# A minibinder on the helical face of a RimI-like enzyme

The surface this binder covers is mostly helical, with acidic and basic side chains set around a patch of aromatic and aliphatic ones, and charged loops at its margins. It belongs to a ribosomal protein S18 acetylase RimI-like enzyme from Bacillaceae. Every structure and every effect on binding described here comes from computation, not experiment.

Target sequence: MEVRQLTANDAEAYWELRLEALKKNPEAFASSYEEAILKDDPIKSTARNMESGATFGAFDKETLVGVITFVRGSGIKVRHKADLFAVYVTPEYRGKGAGRALLSRVIDYAKNQDALLKLSVSVVSTNERAKHLYKSFGFKTVYIEEKALYVQGRFLNEEHMVQYF

Starting binder, 86 residues: MTEEEKKKLEEEIEKVKKEIKEKYPDIELKIKEKPGKLFLVAKYKGKKYYALLLKYGSNPSPGFKPEEVPEVIKEVIEAIVKKQNQ

Folding the sequences together gives this model.
């Protein structure tokens, strides 16, 4: 399994996996499947977004099976910190090290950024597997956001987890 | 999915494509097949839209039944048309 940074050429594969992710795990995302299927020209905007951010993909041969996105603060007051989001591994590849490989790669990327001091990620409070994985890389919960998402008729809490370098 | 199920689905999709074209002559749509997945790609008023119709593999996916695909196509197309005409 290879993990690499995605480029504009990966935009179609990324968007296809995004649609799967939103359908299969709506509780893991603030955006919705229903909104995604109505997005104008989503491959073009995805390709453009990959030019301005750092999205990493896990591949089984040529098949994209997992993703994670790194976004650094852009202004002088916030460029010392970054957020991880859009984290997904297709179910058939869960428990096989893809999530760990993605997280290891993006943290290595973060550590090579000049003057980056803080990395954050949010996770639904009931996702014990993801929390365990994040904790094993040095993330700690610093804040619980009650009613962070409204999904399928239920409010879900999110844990905001942080690592300092 | 069996060959019989696939042939039946293809026939129903072609029927739905005809019905949609009659109601909305400006719609272009096609079915894009990927390993274990089926996508709808639609073009309307110069914009493209993508929807996942079916995902199958080692684990069954509730709500992704081949017999439901024709109705899902109709629902997605109606939603696209409604959005563009607002």
């Amino acid at each position: 399994m290879e993990v690499r940074q995605l480029t504009a050429n990966d935009a179609e594969a990324y968007w296809e996996l995004r649609l799967e992710a939103l359908k299969k795990n709506p509780e893991a995302f603030a955006s919705s499947y229903e909104e995604a299927i109505l997005k104008d020209d989503p491959i073009k905007s995805t390709a453009r977004n990959m030019e301005s951010g750092a999205t990493f993909g896990a591949f089984d041969k040529e098949t994209l099976v997992g993703v994670i996105t790194f976004v650094r603060g852009s202004g002088i007051k916030v460029r010392h910190k970054a957020d991880l989001f859009a984290v997904y591994v297709t179910p058939e590849y869960r428990g096989k090290g893809a999530g760990r490989a993605l997280l290891s790669r993006v943290i290595d990327y973060a550590k090579n950024q000049d003057a980056l001091l803080k990395l954050s990620v949010s996770v639904v409070s009931t996702n014990e597997r993801a929390k365990h994985l994040y904790k094993s890389f040095g993330f700690k919960t610093v804040y619980i956001e009650e009613k962070a998402l409204y999904v399928q008729g239920r409010f879900l809490n999110e844990e905001h987890m942080v690592q300092y370098f | 999915m069996t060959e019989e199920e696939k042939k039946k689905l293809e026939e129903e999709i072609e029927k739905v494509k005809k019905e949609i074209k009659e109601k909305y002559p400006d719609i272009e749509l096609k079915i894009k097949e990927k390993p274990g997945k089926l996508f709808l790609v639609a073009k309307y008023k110069g914009k493209k839209y993508y929807a996942l119709l079916l995902k199958y593999g080692s684990n069954p996916s509730p709500g992704f039944k081949p017999e439901e695909v024709p109705e899902v196509i109709k629902e997605v197309i109606e939603a696209i048309v409604k959005k563009q005409n607002q």

On the target, E12, E16 and E20 form an acidic ridge, followed by K23 and K24. W15, L19, Y33, I37, L38, P42 and I43 supply nonpolar surface, and loops contribute D40, D41 and E92. The binder meets them with three strands, a loop and its second helix. Each round alters the best design so far, called the reference, and is compared with it. The starting binder is the first reference.

## The nonpolar patch and the acidic ridge

Round 1 makes the change A79F in the binder's second helix, and the result is a large predicted loss. A79 only grazes the target's L38. With phenylalanine there, the model cannot place the binder with confidence, so there are no new contacts to inspect. A rigid aromatic ring may be hard to accommodate at this edge of the interface.

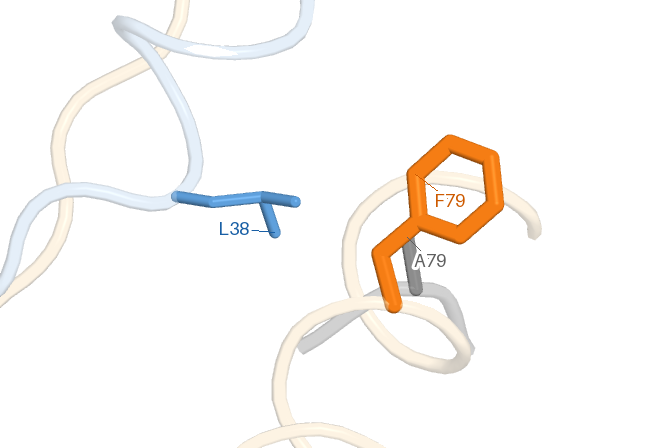
A79F beside the target's L38, with the old side chain in gray, the new one in orange and target residues in blue. The close-ups each come from a single predicted structure, whose polar contacts are dashed; the text counts only contacts that most of the models share.

In round 2, K34P in the first strand is predicted to be neutral. The lysine lies against the target's E16 and forms a salt bridge with it, whereas proline hardly reaches that residue. The binder's K32 now leans on E16, and its L52 trades contact with the target's E20 for K23 and Y33. These adjustments may offset the missing charge pair. The reference stays.

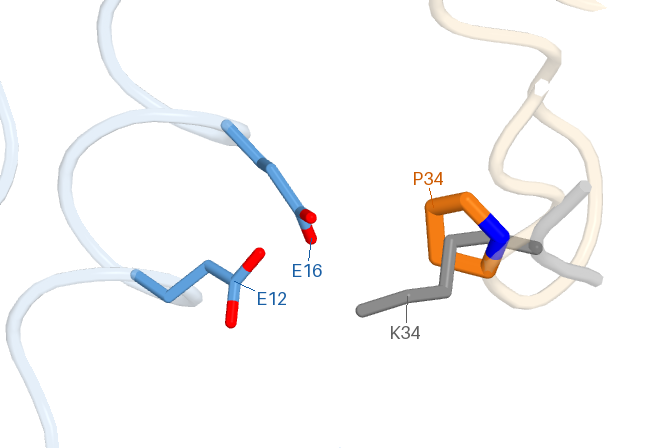
K34P with the target's E12 and E16.

Round 3 tries A51I in the third strand, which makes the binder much less likely to bind, by the model. The alanine's methyl group rests on the target's I37, and the isoleucine variant has no reliable placement. Isoleucine suits a nonpolar neighbour chemically, but it branches right beside the backbone, and the likely problem is a lack of room.

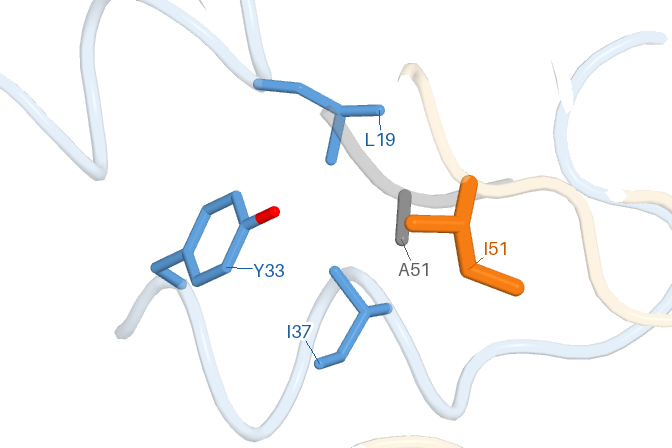
A51I with the target's L19, Y33 and I37.

F39Y, in the second strand, is the change in round 4, and it is predicted to be strongly deleterious. F39 lies against the target's E16 and L19. Tyrosine keeps both contacts and adds a hydrogen bond to the backbone of E16, so the contacts alone do not explain the loss. One possibility is that burying the hydroxyl costs more than its hydrogen bond returns.

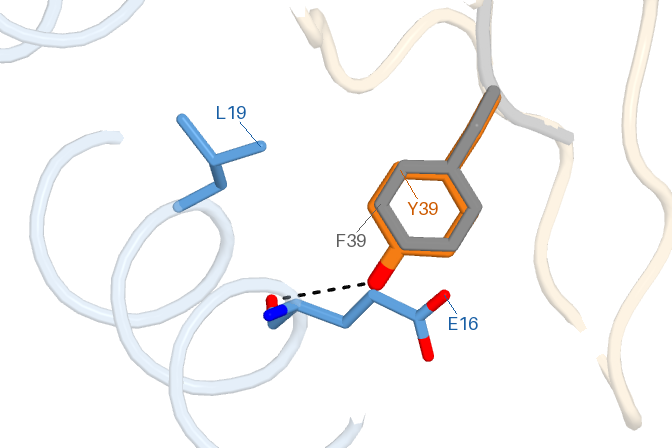
F39Y with the target's E16 and L19.

Round 5 introduces I80S in the second helix and brings a large predicted loss. I80 makes only glancing contact with the target's L38, yet the serine variant cannot be positioned with any certainty. So small a contact hardly accounts for that. The isoleucine may instead help hold the binder's own fold together, a job a small polar side chain would do poorly.

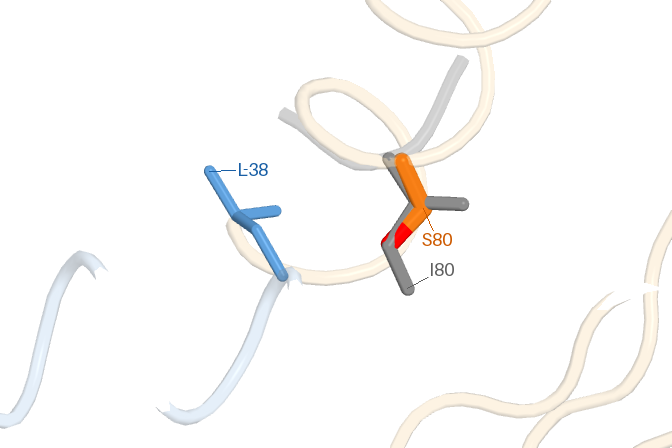
I80S near the target's L38.

With K37D in the second strand, round 6 yields a design that is far less likely to bind, by the model. K37 forms a salt bridge with the target's E20, and aspartate replaces that attraction with two negative charges close together. The binder's K55 switches from the target's E92 to E20, and L52 gains contact with K23, but these shifts apparently cannot make up for the repulsion.

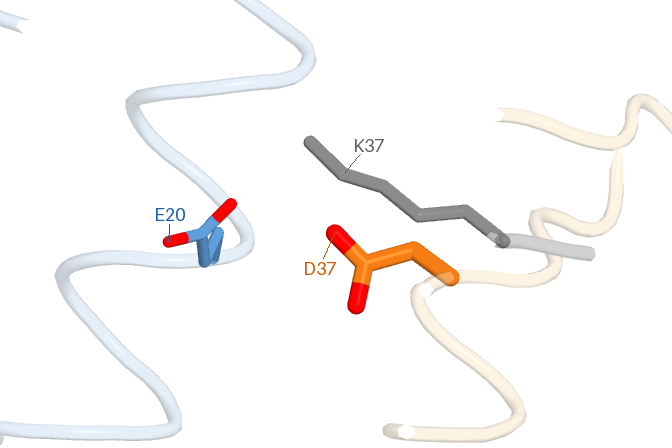
K37D with the target's E20.

Round 7 returns to the second helix with A79L, which is predicted to be strongly deleterious. Leucine, like alanine, only brushes the target's L38. Elsewhere the binder's L52 gains contact with L19, but K34 no longer lies against E16 and Y49 loses its hydrogen bond to D40. As with phenylalanine, added nonpolar bulk here seems to disturb the fit without providing useful packing.

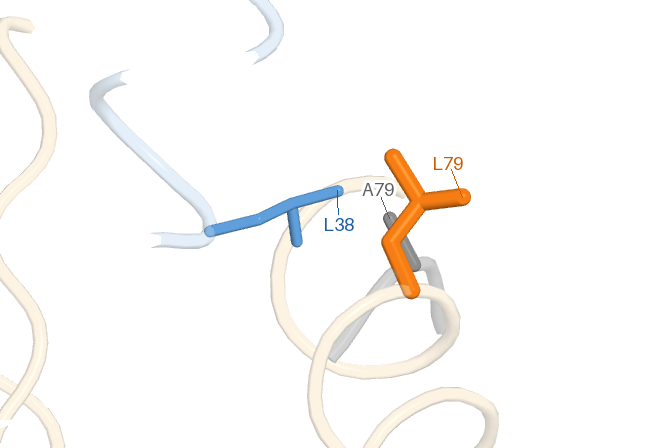
A79L beside the target's L38.

Round 8 combines Y50K in the third strand with F64I in the loop, for a large predicted loss. In the reference, Y50 nestles against the target's W15, P42 and I43, while F64 rests on K23. The model finds no dependable arrangement for the variant. Replacing an aromatic ring with a charge in a nonpolar pocket is a plausible cause, but the two changes cannot be separated.

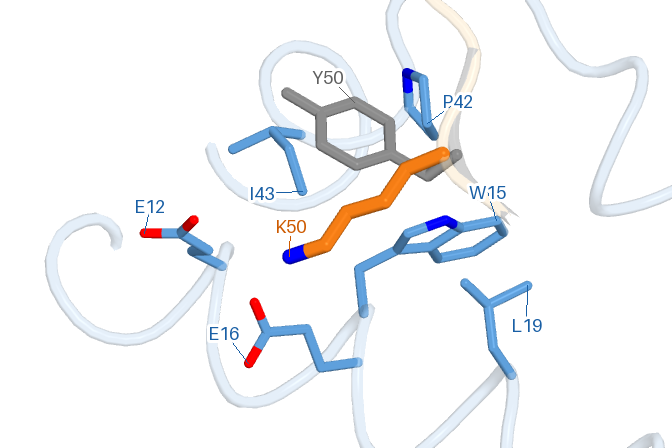
Y50K, laid onto the earlier design's pose, with the target's E12, W15, E16, L19, P42 and I43.

In round 9, K34R in the first strand gives a predicted gain. Lysine pairs with the target's E16 alone. Arginine keeps that salt bridge and the contact along E16, and also pairs with E12. Its broad guanidinium group can engage two carboxylates a helical turn apart, which probably explains the benefit: the single bridge was dispensable when proline was tried, but a double one appears to add something. K34R is carried into the new reference.

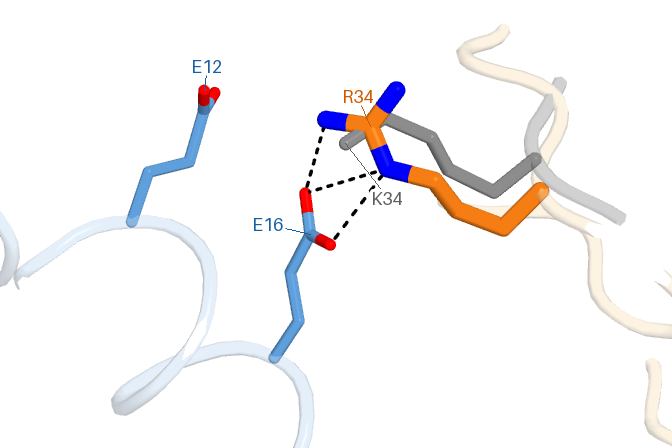
K34R with the target's E12 and E16.

## The rim and the third strand

Round 10 pairs P60L in the loop with A79K in the second helix, and the design is more likely to bind, by the model. Neither proline nor leucine at position 60 holds a steady contact with the target, and K79 only skims L38, as alanine did. The new contacts come from the binder's K55, which adds a salt bridge to the target's E20 and a hydrogen bond to T90.

Removing proline may let the loop settle differently, and a flexible lysine may reach solvent where phenylalanine and leucine at position 79 would be awkward. Size alone therefore seems not to be the issue there. Neither change can be credited separately, and both join the reference.

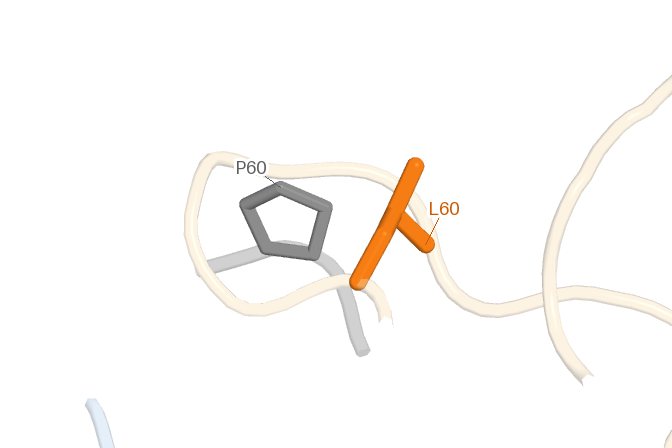
P60L, with no target residue close enough to be drawn.

Round 11 changes two neighbours in the third strand, Y49T and Y50H, and is predicted to be strongly deleterious. Y49 spans the target's L38, K39 and D40 and hydrogen bonds to D40, while threonine retains only L38. Histidine at position 50 keeps W15 and I43, loses P42, and picks up L19 and E16, with a hydrogen bond to the latter.

The binder's K48 gains a backbone hydrogen bond to the target's D40 but loses one to D41. K47 also loses a salt bridge to D41, and K83 its hydrogen bond to the backbone of L38. The smaller side chains seem to loosen the hold on this whole segment, though the share due to each is unknown.

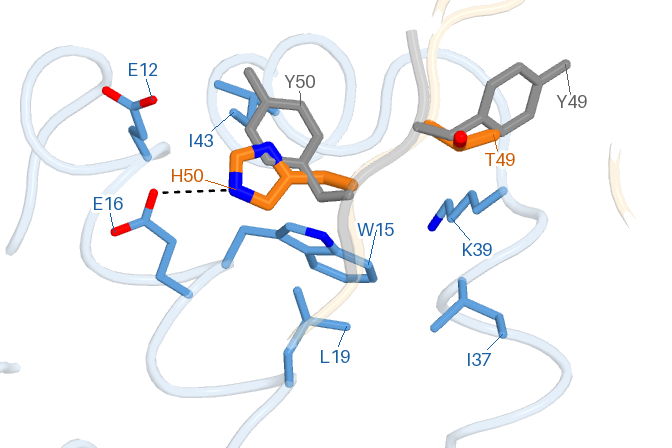
Y50H and Y49T with the target's E12, W15, E16, L19, I37, K39 and I43.

K48H, also in the third strand, is predicted to be neutral in round 12. K48 holds the target's D41 through backbone hydrogen bonds. Histidine preserves them and adds another hydrogen bond to D41. The main chain seems to do the important work here, leaving some freedom in the side chain. The change is not kept.

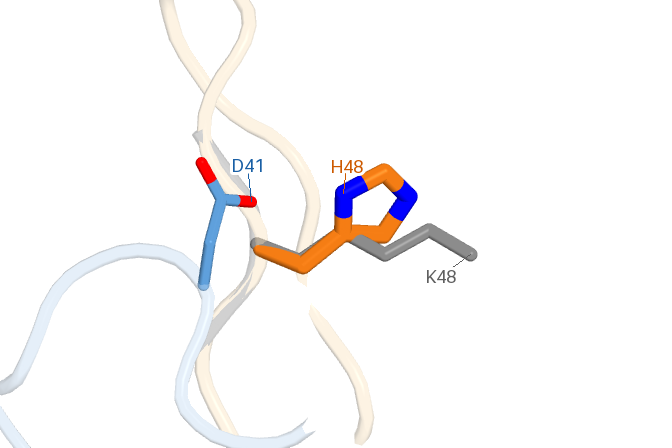
K48H with the target's D41.

Round 13 puts F64D in the loop, a change predicted to be beneficial. Phenylalanine lies along the target's K23, whereas aspartate forms a salt bridge with the adjacent K24. The binder's L52 now contacts K23 and makes a backbone hydrogen bond to it, and K55 settles against K24 while giving up its bridge to E20 and its hydrogen bond to T90. An acid plausibly complements this basic spot better than an aromatic ring does, although the rearrangement around it may also contribute. F64D becomes part of the reference.

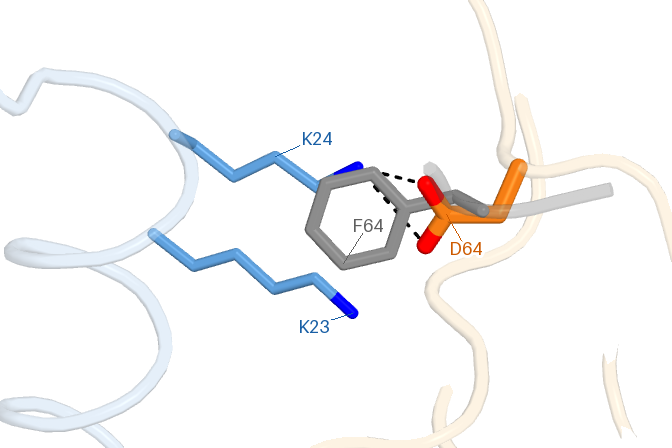
F64D with the target's K23 and K24.

Round 14 tries K48H on this updated reference, with no predicted gain or loss. Once more the backbone hydrogen bonds to the target's D41 persist and histidine adds one of its own. In both settings, an extra hydrogen bond does not translate into better predicted binding, and K48 stays.

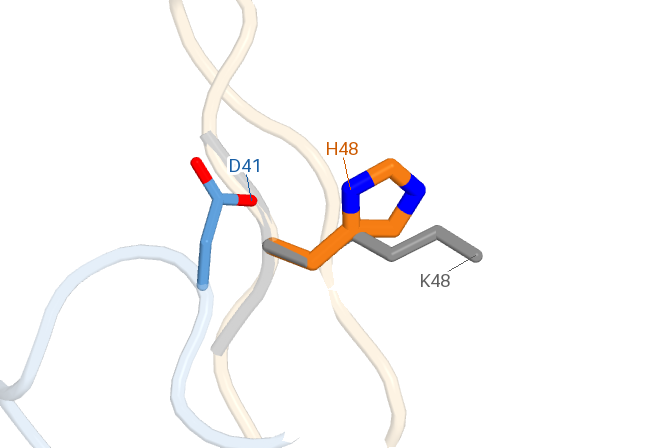
K48H in the updated design, with the target's D41.

In round 15, E75K in the second helix leaves the design about as likely to bind, by the model. Neither side chain makes a lasting contact with the target. Set beside K37D, this suggests that a charge reversal matters mainly when the residue faces a charged partner. The reference is unchanged.

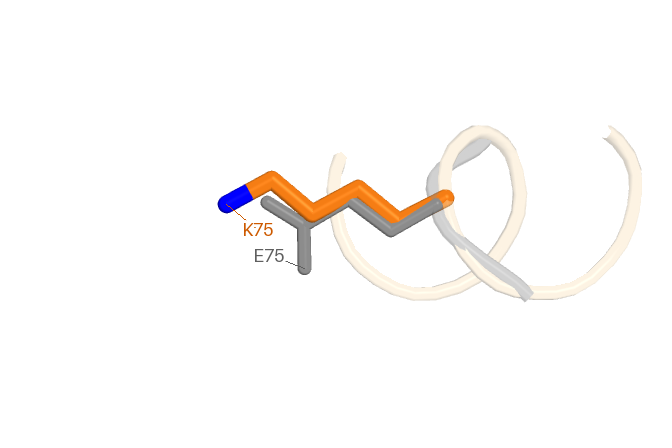
E75K, with no target residue near enough to show.

Round 16 tests A51Y in the third strand and gives a predicted loss. Tyrosine keeps the alanine's contact with the target's I37 and adds Y33, while the binder's Y50 gains a hydrogen bond to E12. The added contacts do not explain the decline. Since isoleucine also fared poorly, more severely and on an earlier reference, the likely reading is that a small side chain lets the strand sit best. Alanine remains.

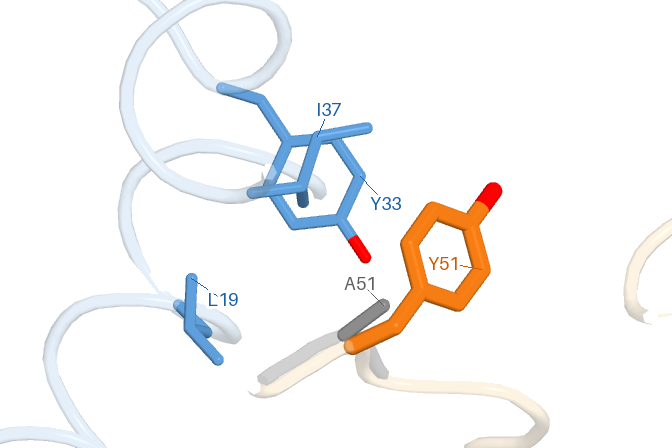
A51Y with the target's L19, Y33 and I37.

N59Q in the loop, the change in round 17, is predicted to be neutral. Neither amide has a steady partner on the target, so lengthening the side chain by one methylene presumably alters little. It is not adopted.

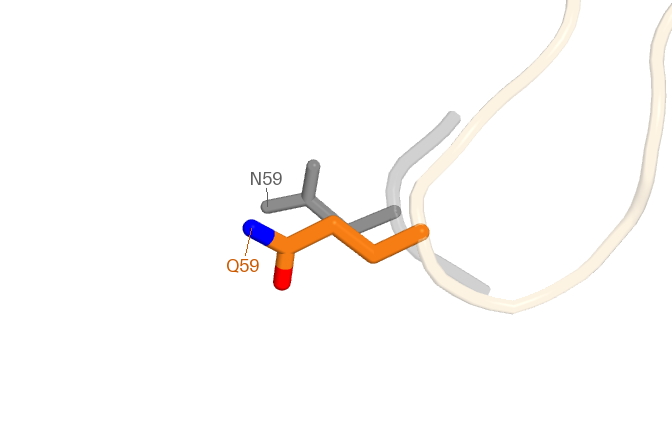
N59Q, with no target residue within drawing range.

## The interface as a whole

The best design is the reference from round 13, which carries K34R, P60L, F64D and A79K. It represents a large predicted gain over the start, and its interface is modelled with confidence. In this complex the binder's loop also engages the target's P91 and E92: L60 lies against both, and S58 and S61 hydrogen bond to E92.

Final binder: MTEEEKKKLEEEIEKVKKEIKEKYPDIELKIKERPGKLFLVAKYKGKKYYALLLKYGSNLSPGDKPEEVPEVIKEVIEKIVKKQNQ

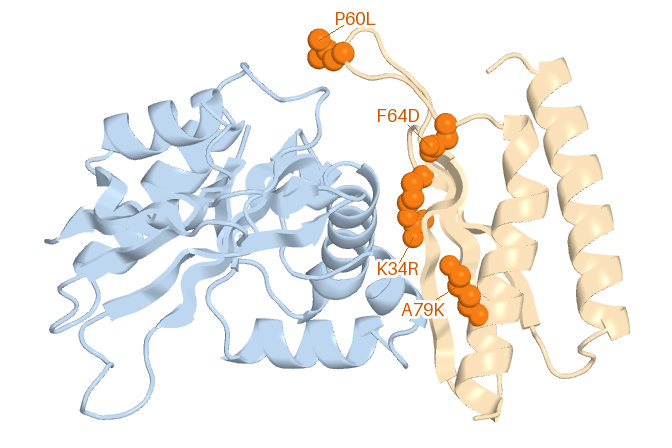
The whole final complex, with the target in pale blue, the binder in pale orange and the side chains that differ from the start as orange spheres.

The predictions favor charges matched to each part of the target. Its acidic ridge is best met by the binder's K32 at E12, an arginine at position 34 spanning E12 and E16, and K37 at E20. Its K24 suits an aspartate at binder position 64. Around the margins, the binder's K47, K83 and K55 pair with the target's D41, D40 and E92, respectively.

In the centre, the predictions favor a close fit: phenylalanine at binder position 39 against the target's L19, tyrosines at 49 and 50 covering L38 to D40 and the W15 pocket, and a small alanine at 51 against I37. Backbone hydrogen bonds from binder positions 48 and 52 hold the third strand to the target. The changes tried at 48, 59 and 75 make little predicted difference.

The model disfavors an acid facing the target's E20 and, on the binder, a hydroxyl on the ring at position 39, extra bulk at 51, phenylalanine or leucine at 79, and serine in place of I80. Both paired changes that removed the binder's Y50 also fared badly, so that tyrosine is best retained.